# Side-chain swaps in an antibody Fv against a Thermus DUF7718 protein

The target was a DUF7718 domain-containing protein from Thermus.

Target sequence: MKGFDREEYLEEYGPVRLRTTFYRRGTRMGDWGVQLEWEDPEEGWVWVARYDSAGGKPHRDRNRIAQHEALPLPPDPAEALKAAQEDLRAHLEEYIEAYRAAKAQGRQGW

Starting Fv, with VH and VL each numbered sequentially: VH: EVQLVQSGAEVKKPGESLKISCKGSGYSFLYHPIGWVRQMPGKGLEWMGMILPGNSKTYYSEKFKVQVTISADKSISTAYLQWSSLKASDTAMYYCARGADANTGAYAYWGQGTLVTVSS VL: DIVMTQTPLSLSVTPGQPASISCRSSQSVADYLLISQLHWYLQKPGQSPQLLIYEASNRASGVPDRFSGSGSGTDFTLKISRVEAEDVGVYYCMQTLKLPFTFGQGTKVEIK

The predicted pose of the binder on its target:
């Protein structure tokens, strides 16, 4: 993003971490992303789920499961980012278990 | 239902060791930090430190850093607060607490407290 | 460390009347999303603390709507619109922006 600074913040809880990235100029937020990562015993750190604002229509991807899931998020970028973080934090176990089930079924990651 | 159940009250003498416990249930223990809070008789709340059970990483308030050890046993969903040599000034109520979700600092869940009395 | 200063330290209130408690931090407690990491607790006599308000203004589950929080940056207020007998106890603010987390000194609320 021209004229915006990229920021990245990492929250770790043992074998799980949440990676938040966004572009900001002053108080105005541009594109953002939030990614839930898990330390797979076999593959090391993998992404499990993420929210991405690219293209102006925020969506969720679930690795090995689904892409471009439309979810209701607030129209303001900072509020949308907060809502995405809250969803991933509140449902860590469910996201990881869905990933593990999809991996066990042989579904390919992306 | 999320619950934090602490070990029972203790009466000790100066110089003795002590390990008190906080057992979590009704949630995934690994993903939620556990904090410890002291309340001396008639005084306010003091944050002592916390542990991230998933990697056993600990954080301490400087006041308590060399006074106590915070640990956890993931296999039994239990956090611990431990003294190697108690002092009379350690007499207090001790609480464990957990946030509402994985990275919320607001303590939504509290143990019932463990009263520790240290007297000669 | 971020110092949290509560005023008043003691408050005597006629039942049904409003109460207001101030909490001031020595530096801003707003995070990188400008969300105030400032929380309010009530400790009733003989009980563990209970969460009332999180992130300055959000009521925790089960907390009556007579409790409200406001403020940003360094200045925060807890209001009780009509004090009831069950509201007696000590109220604490707490910041969780920076380690170590810190509490205010507490405000004792009594019914007169």
């Amino acid at each position: 993003m021209k004229g915006f600074d990229r920021e990245e913040y990492l929250e770790e809880y043992g074998p799980v971490r949440l990676r938040t990235t966004f572009y900001r100029r002053g108080t105005r937020m541009g594109d953002w992303g939030v990614q839930l990562e898990w330390e797979d015993p076999e593959e090391g750190w993998v992404w499990v789920a993420r929210y991405d604002s690219a293209g102006g229509k925020p969506h969720r991807d679930r690795n090995r499961i689904a892409q471009h899931e439309a979810l209701p998020l607030p129209p303001d970028p900072a509020e949308a980012l907060k809502a995405a973080q809250e969803d991933l934090r509140a449902h860590l176990e469910e996201y990881i278990e869905a990933y593990r089930a999809a991996k066990a079924q042989g579904r390919q990651g992306w | 239902e999320v619950q934090l159940v602490q070990s029972g009250a203790e009466v000790k003498k100066p110089g003795e060791s002590l390990k008190i416990s906080c057992k979590g249930s009704g949630y995934s223990f690994l993903y939620h930090p556990i904090g410890w809070v002291r309340q001396m008789p008639g005084k306010g709340l003091e944050w002592m430190g916390m542990i991230l059970p998933g990697n056993s990483k600990t954080y301490y308030s400087e006041k308590f850093k060399v006074q106590v050890t915070i640990s956890a046993d993931k296999s039994i969903s239990t956090a611990y607060l431990q003294w190697s040599s108690l002092k009379a000034s350690d007499t207090a109520m001790y609480y464990c607490a957990r946030g509402a979700d994985a990275n919320t600092g607001a303590y939504a869940y509290w143990g019932q407290g463990t009263l520790v009395t240290v007297s000669s | 460390d971020i110092v949290m200063t509560q005023t008043p330290l003691s408050l005597s209130v006629t039942p049904g009347q409003p109460a207001s408690i101030s909490c001031r931090s020595s530096q801003s407690v707003a995070d990188y999303l400008l969300i105030s990491q400032l929380h309010w607790y009530l400790q009733k006599p003989g009980q563990s603390p209970q969460l009332l308000i999180y992130e300055a203004s959000n009521r925790a589950s089960g907390v009556p709507d007579r409790f409200s929080g406001s403020g940003s940056g360094t200045d925060f207020t807890l209001k009780i619109s009509r004090v009831e007998a069950e509201d007696v106890g000590v109220y604490y603010c707490m910041q969780t922006l920076k380690l170590p987390f810190t509490f205010g000194q507490g405000t004792k609320v009594e019914i007169k």

Nothing was measured in a lab: the structures were predicted, and each effect was judged from the computed interface.

## The VH loops near target Pro15 and Val16

The first mutant, VH Tyr31Phe, reduced predicted binding compared with the starting design, which remained the reference (the best design so far). Tyr31 had rested against target Val16, Leu92 and Glu93, whereas the mutant could not be placed on the target with confidence. Phenylalanine lacks only the hydroxyl, so that polar tip probably mattered, even among largely hydrophobic neighbours.

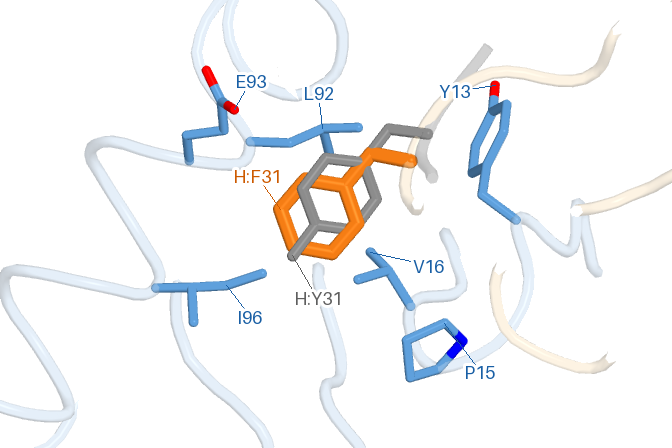
VH Tyr31Phe, with the old side chain in gray, the new one in orange, and target residues including Val16, Leu92 and Glu93 in blue. Each close-up shows one of several predicted models, with close polar atoms joined by dashes; the text goes by what most predictions agree on, which may be fewer bonds.

With VH Gly54Arg, computed binding went down. The glycine in CDR-H2 had only grazed target Gly14 and Pro15, and the arginine version gave no reliable binding geometry. A long, charged side chain may have been hard to fit so close to that target loop.

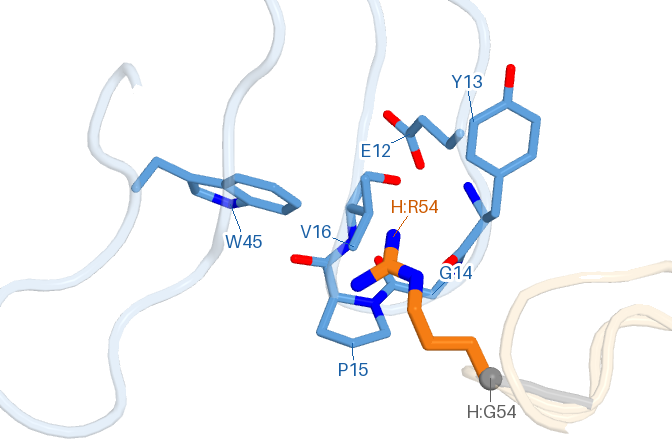
VH Gly54Arg laid onto the reference pose, near target Tyr13, Gly14 and Pro15.

## CDR-L1 and the edges of the interface

VL Leu33Tyr underperformed the reference in silico. Leucine had made a hydrophobic contact with target Leu81; with tyrosine, the position of the Fv became uncertain. The site plausibly suited a compact aliphatic group better than a rigid aromatic ring.

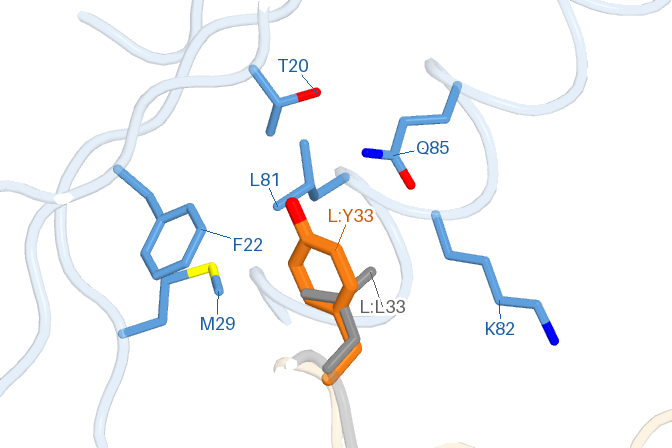
VL Leu33Tyr overlaid on the reference pose, with target Phe22, Met29, Leu81 and Gln85.

VH Leu30Ile improved predicted binding and became the reference. Leucine had brushed target Tyr13, while isoleucine lightly touched target Pro15. Elsewhere, VH Asp101 gained a contact with target Ala90. Isoleucine branches closer to the backbone and may have adjusted how CDR-H1 sat, though its own faint contact explained little.

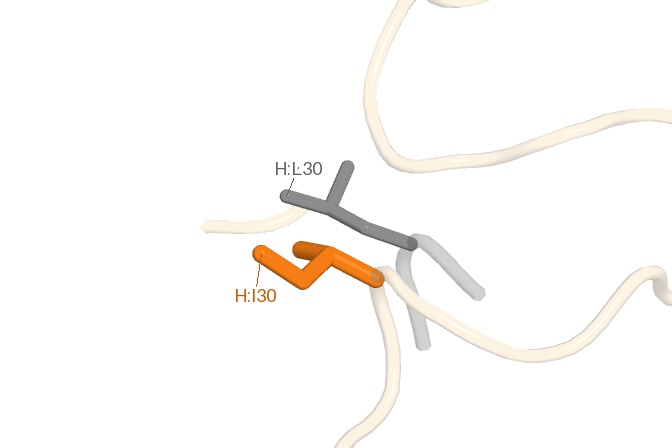
VH Leu30Ile, with no target residue close enough to be drawn.

VL Ala60Phe left predicted binding essentially unchanged and was not kept. Neither side chain held a steady contact with the target. Across the interface, target Tyr13 exchanged VH Leu52 and Ala102 for VH Pro33 and Thr104 as partners, and VH Tyr31 lost touch with target Leu92, with no apparent net effect.

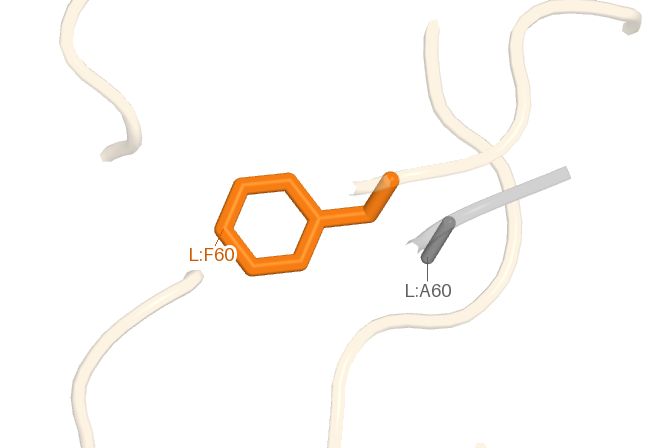
VL Ala60Phe, with no target residue within drawing distance.

For VL Tyr32Phe, predicted affinity was far lower. This tyrosine had lain against target Tyr9 and Phe22 and hydrogen-bonded to target Gln85, while its backbone bonded to target Arg24. The mutant yielded no trustworthy arrangement of the complex. Since the ring was still present, the missing hydroxyl and its bond to Gln85 were the likeliest cause.

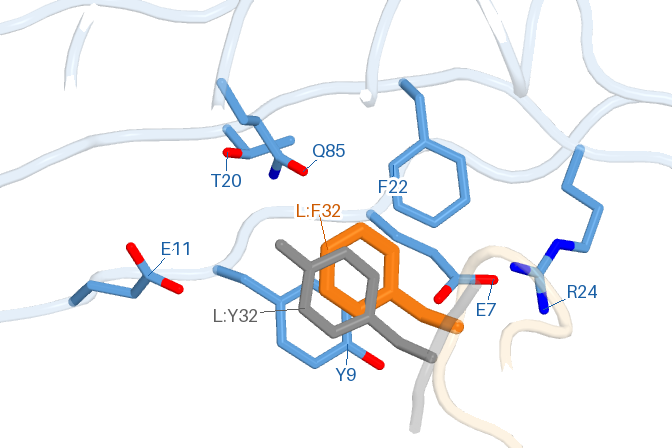
VL Tyr32Phe among target Tyr9, Phe22, Arg24 and Gln85.

Computed binding went down sharply with VL Leu33Trp. The leucine had sat against target Leu81, but the tryptophan mutant could not be positioned reliably. Both aromatic swaps at this position had now fared poorly, which suggested limited room: extra hydrophobic surface helps only when its shape fits.

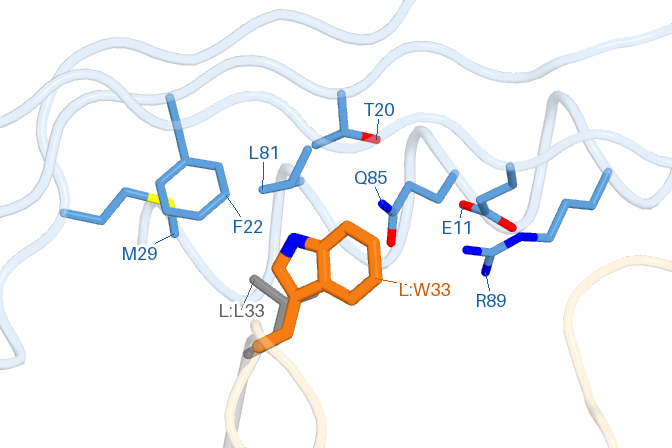
VL Leu33Trp superimposed on the reference pose, near target Phe22, Met29, Leu81 and Gln85.

## The VH loops facing target Glu93 and Tyr13

VH Ser28Thr outperformed the reference in silico and was carried forward alongside Ile30. Serine had touched target Glu93 and hydrogen-bonded to it; threonine kept the contact but made the bond through its backbone. VH Ile30 settled more firmly against target Pro15, and VH Pro33 and Thr104 met target Tyr13.

In exchange, VH Tyr31 parted from target Leu92, VH Ala102 left target Tyr13, and VH Asn103 lost a hydrogen bond to target Glu11. Much of this shuffle had also accompanied the neutral VL Ala60Phe, so the benefit more likely came from local shaping of CDR-H1 by the branched threonine.

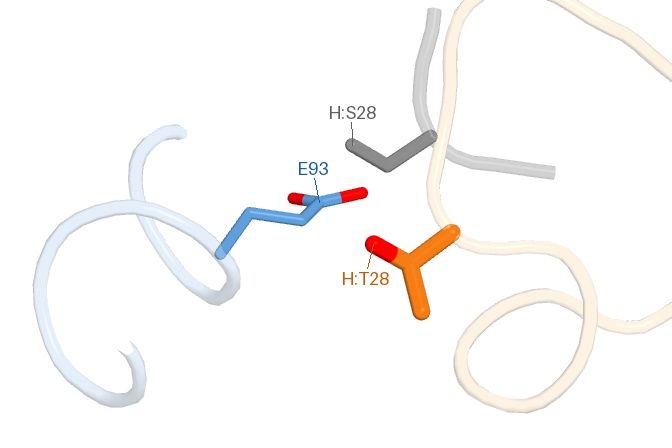
VH Ser28Thr beside target Glu93.

The VH Leu52His mutant was expected to be a much weaker binder. Leucine had leaned on the ring of target Tyr13, and with histidine the modelled complex was no longer dependable. A flat, polar imidazole was probably a poor substitute for that nonpolar surface.

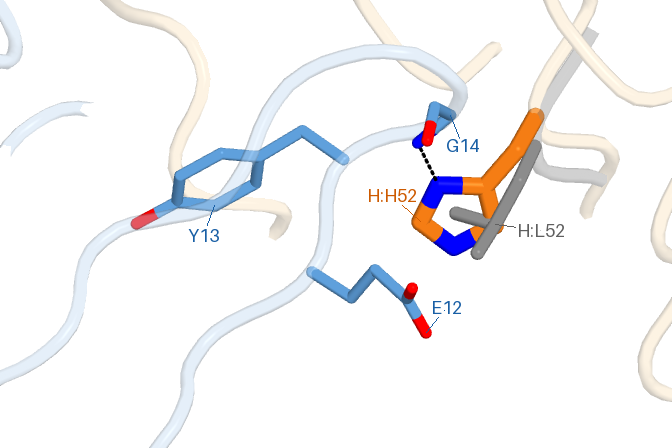
VH Leu52His with target Glu12, Tyr13 and Gly14.

Predicted affinity was higher with VH Thr104Pro, and the swap joined the reference. Proline lay against target Tyr13 just as threonine had, while VH Asn55 lost its contact with target Gly14. The contacts alone therefore did not account for the gain. Proline restricts the backbone and may have steadied CDR-H3, while offering a nonpolar ring to the tyrosine.

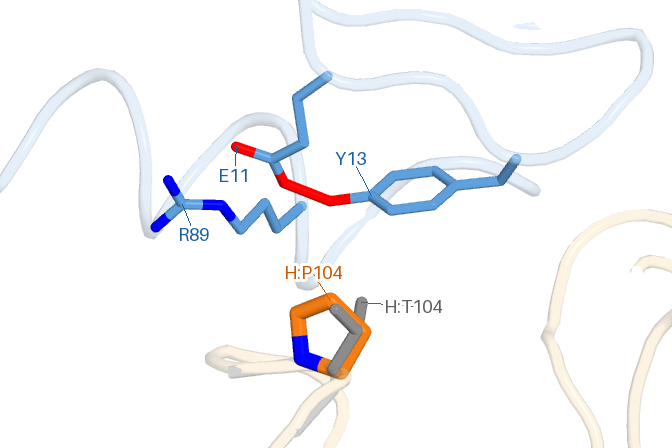
VH Thr104Pro near target Glu11, Tyr13 and Arg89.

With VH His32Arg, computed binding went up, making this mutant the reference. Histidine had hydrogen-bonded to target Glu93. Arginine formed a salt bridge with that glutamate, touched target Leu92 and hydrogen-bonded to the backbone of target Arg89 and Ala90. Its length and positively charged tip seemed well matched to a site presenting both a carboxylate and backbone oxygens.

The neighbouring VH Tyr31 also gained packing and a hydrogen bond with target Trp38, and VH Asn55 returned to target Gly14.

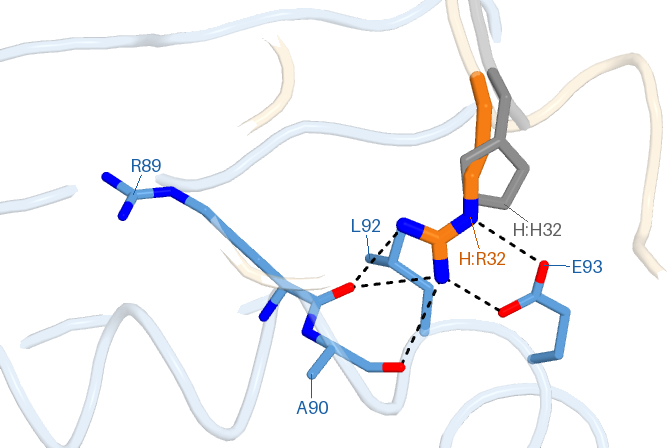
VH His32Arg with target Arg89, Ala90, Leu92 and Glu93.

## CDR-L1 and CDR-H3 along the target's helical surface

Predicted binding was about the same for VL Ile35Asn, so the reference kept isoleucine. Both residues lay against target Lys82, and asparagine added a hydrogen bond to it. Such a bond can be worth little when both partners must give up water to form it, which may have been the case here.

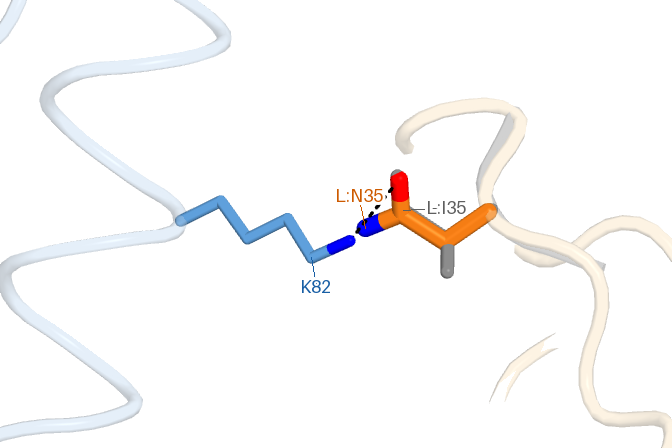
VL Ile35Asn next to target Lys82.

VL Tyr32Gln reduced predicted binding. Glutamine preserved the contact with target Tyr9 and the backbone bond to target Arg24, but engaged neither target Phe22 nor Gln85. VL Leu33 picked up Phe22 instead, and VH Asn55 slipped away from target Gly14. Taken with the phenylalanine mutant, this suggested that neither a ring nor a polar group sufficed alone; tyrosine supplied both.

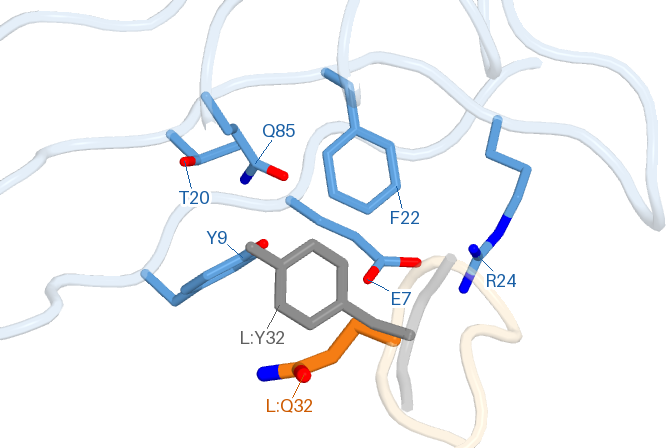
VL Tyr32Gln among target Tyr9, Phe22, Arg24 and Gln85.

VH Asp101Leu underperformed in silico and was set aside. Both residues touched target Ala90 and shared a backbone-to-backbone hydrogen bond with it, so the local contacts offered no explanation. Farther away, VH Thr28 lost its backbone bond to target Glu93, hinting that aspartate helped to hold the VH loops in position.

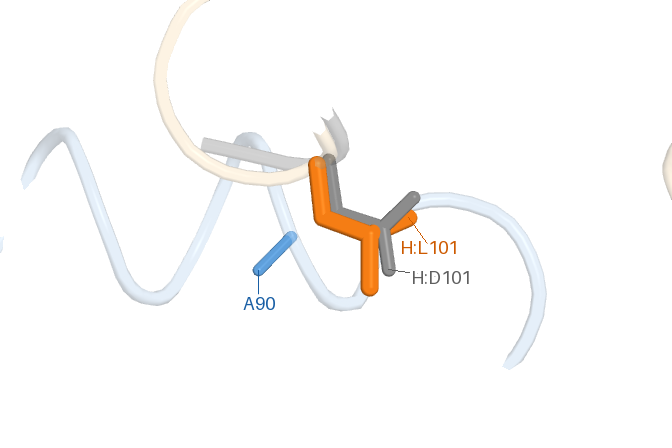
VH Asp101Leu beside target Ala90.

## The whole interface

The best design of the series was VH Ser28Thr/Leu30Ile/His32Arg/Thr104Pro, paired with the starting VL. Its interface was modelled with confidence, and it was expected to be a far stronger binder than the starting Fv.

Final sequence: VH: EVQLVQSGAEVKKPGESLKISCKGSGYTFIYRPIGWVRQMPGKGLEWMGMILPGNSKTYYSEKFKVQVTISADKSISTAYLQWSSLKASDTAMYYCARGADANPGAYAYWGQGTLVTVSS VL: DIVMTQTPLSLSVTPGQPASISCRSSQSVADYLLISQLHWYLQKPGQSPQLLIYEASNRASGVPDRFSGSGSGTDFTLKISRVEAEDVGVYYCMQTLKLPFTFGQGTKVEIK

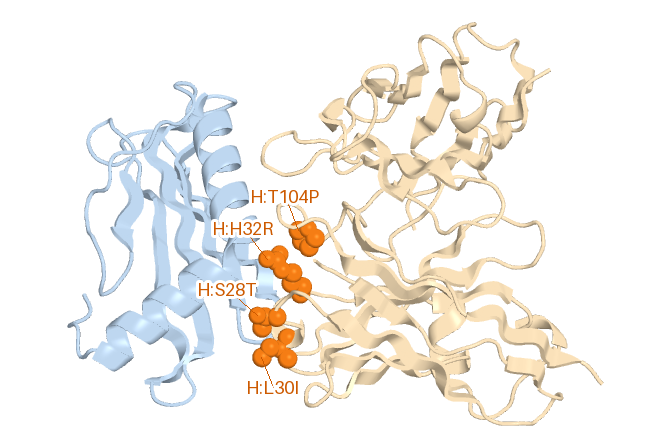
The whole final complex, with the target in pale blue, the binder in pale orange, and side chains that differ from the start as orange spheres.

Around target Glu93, the predictions favored a closely fitted CDR-H1. Arginine at VH 32 supplied positive charge and hydrogen bonds to the target backbone, while tyrosine at VH 31 nestled among target Pro15, Val16, Trp38, Leu92, Glu93 and Ile96 and bonded to Trp38. Side chains that branch near the backbone, threonine and isoleucine, were preferred at VH 28 and 30. Near target Tyr13, the preference was for nonpolar leucine at VH 52 and proline at VH 104, with aspartate retained at VH 101 beside target Ala90.

On VL, the predictions favored tyrosine at 32, for both its ring and its hydroxyl, and leucine at 33 against target Leu81. VL 35 and 60 each tolerated the one swap tried. They argued against removing the hydroxyl from VH Tyr31 or VL Tyr32, and against aromatic bulk at VL 33, histidine at VH 52, arginine at VH 54 or leucine at VH 101.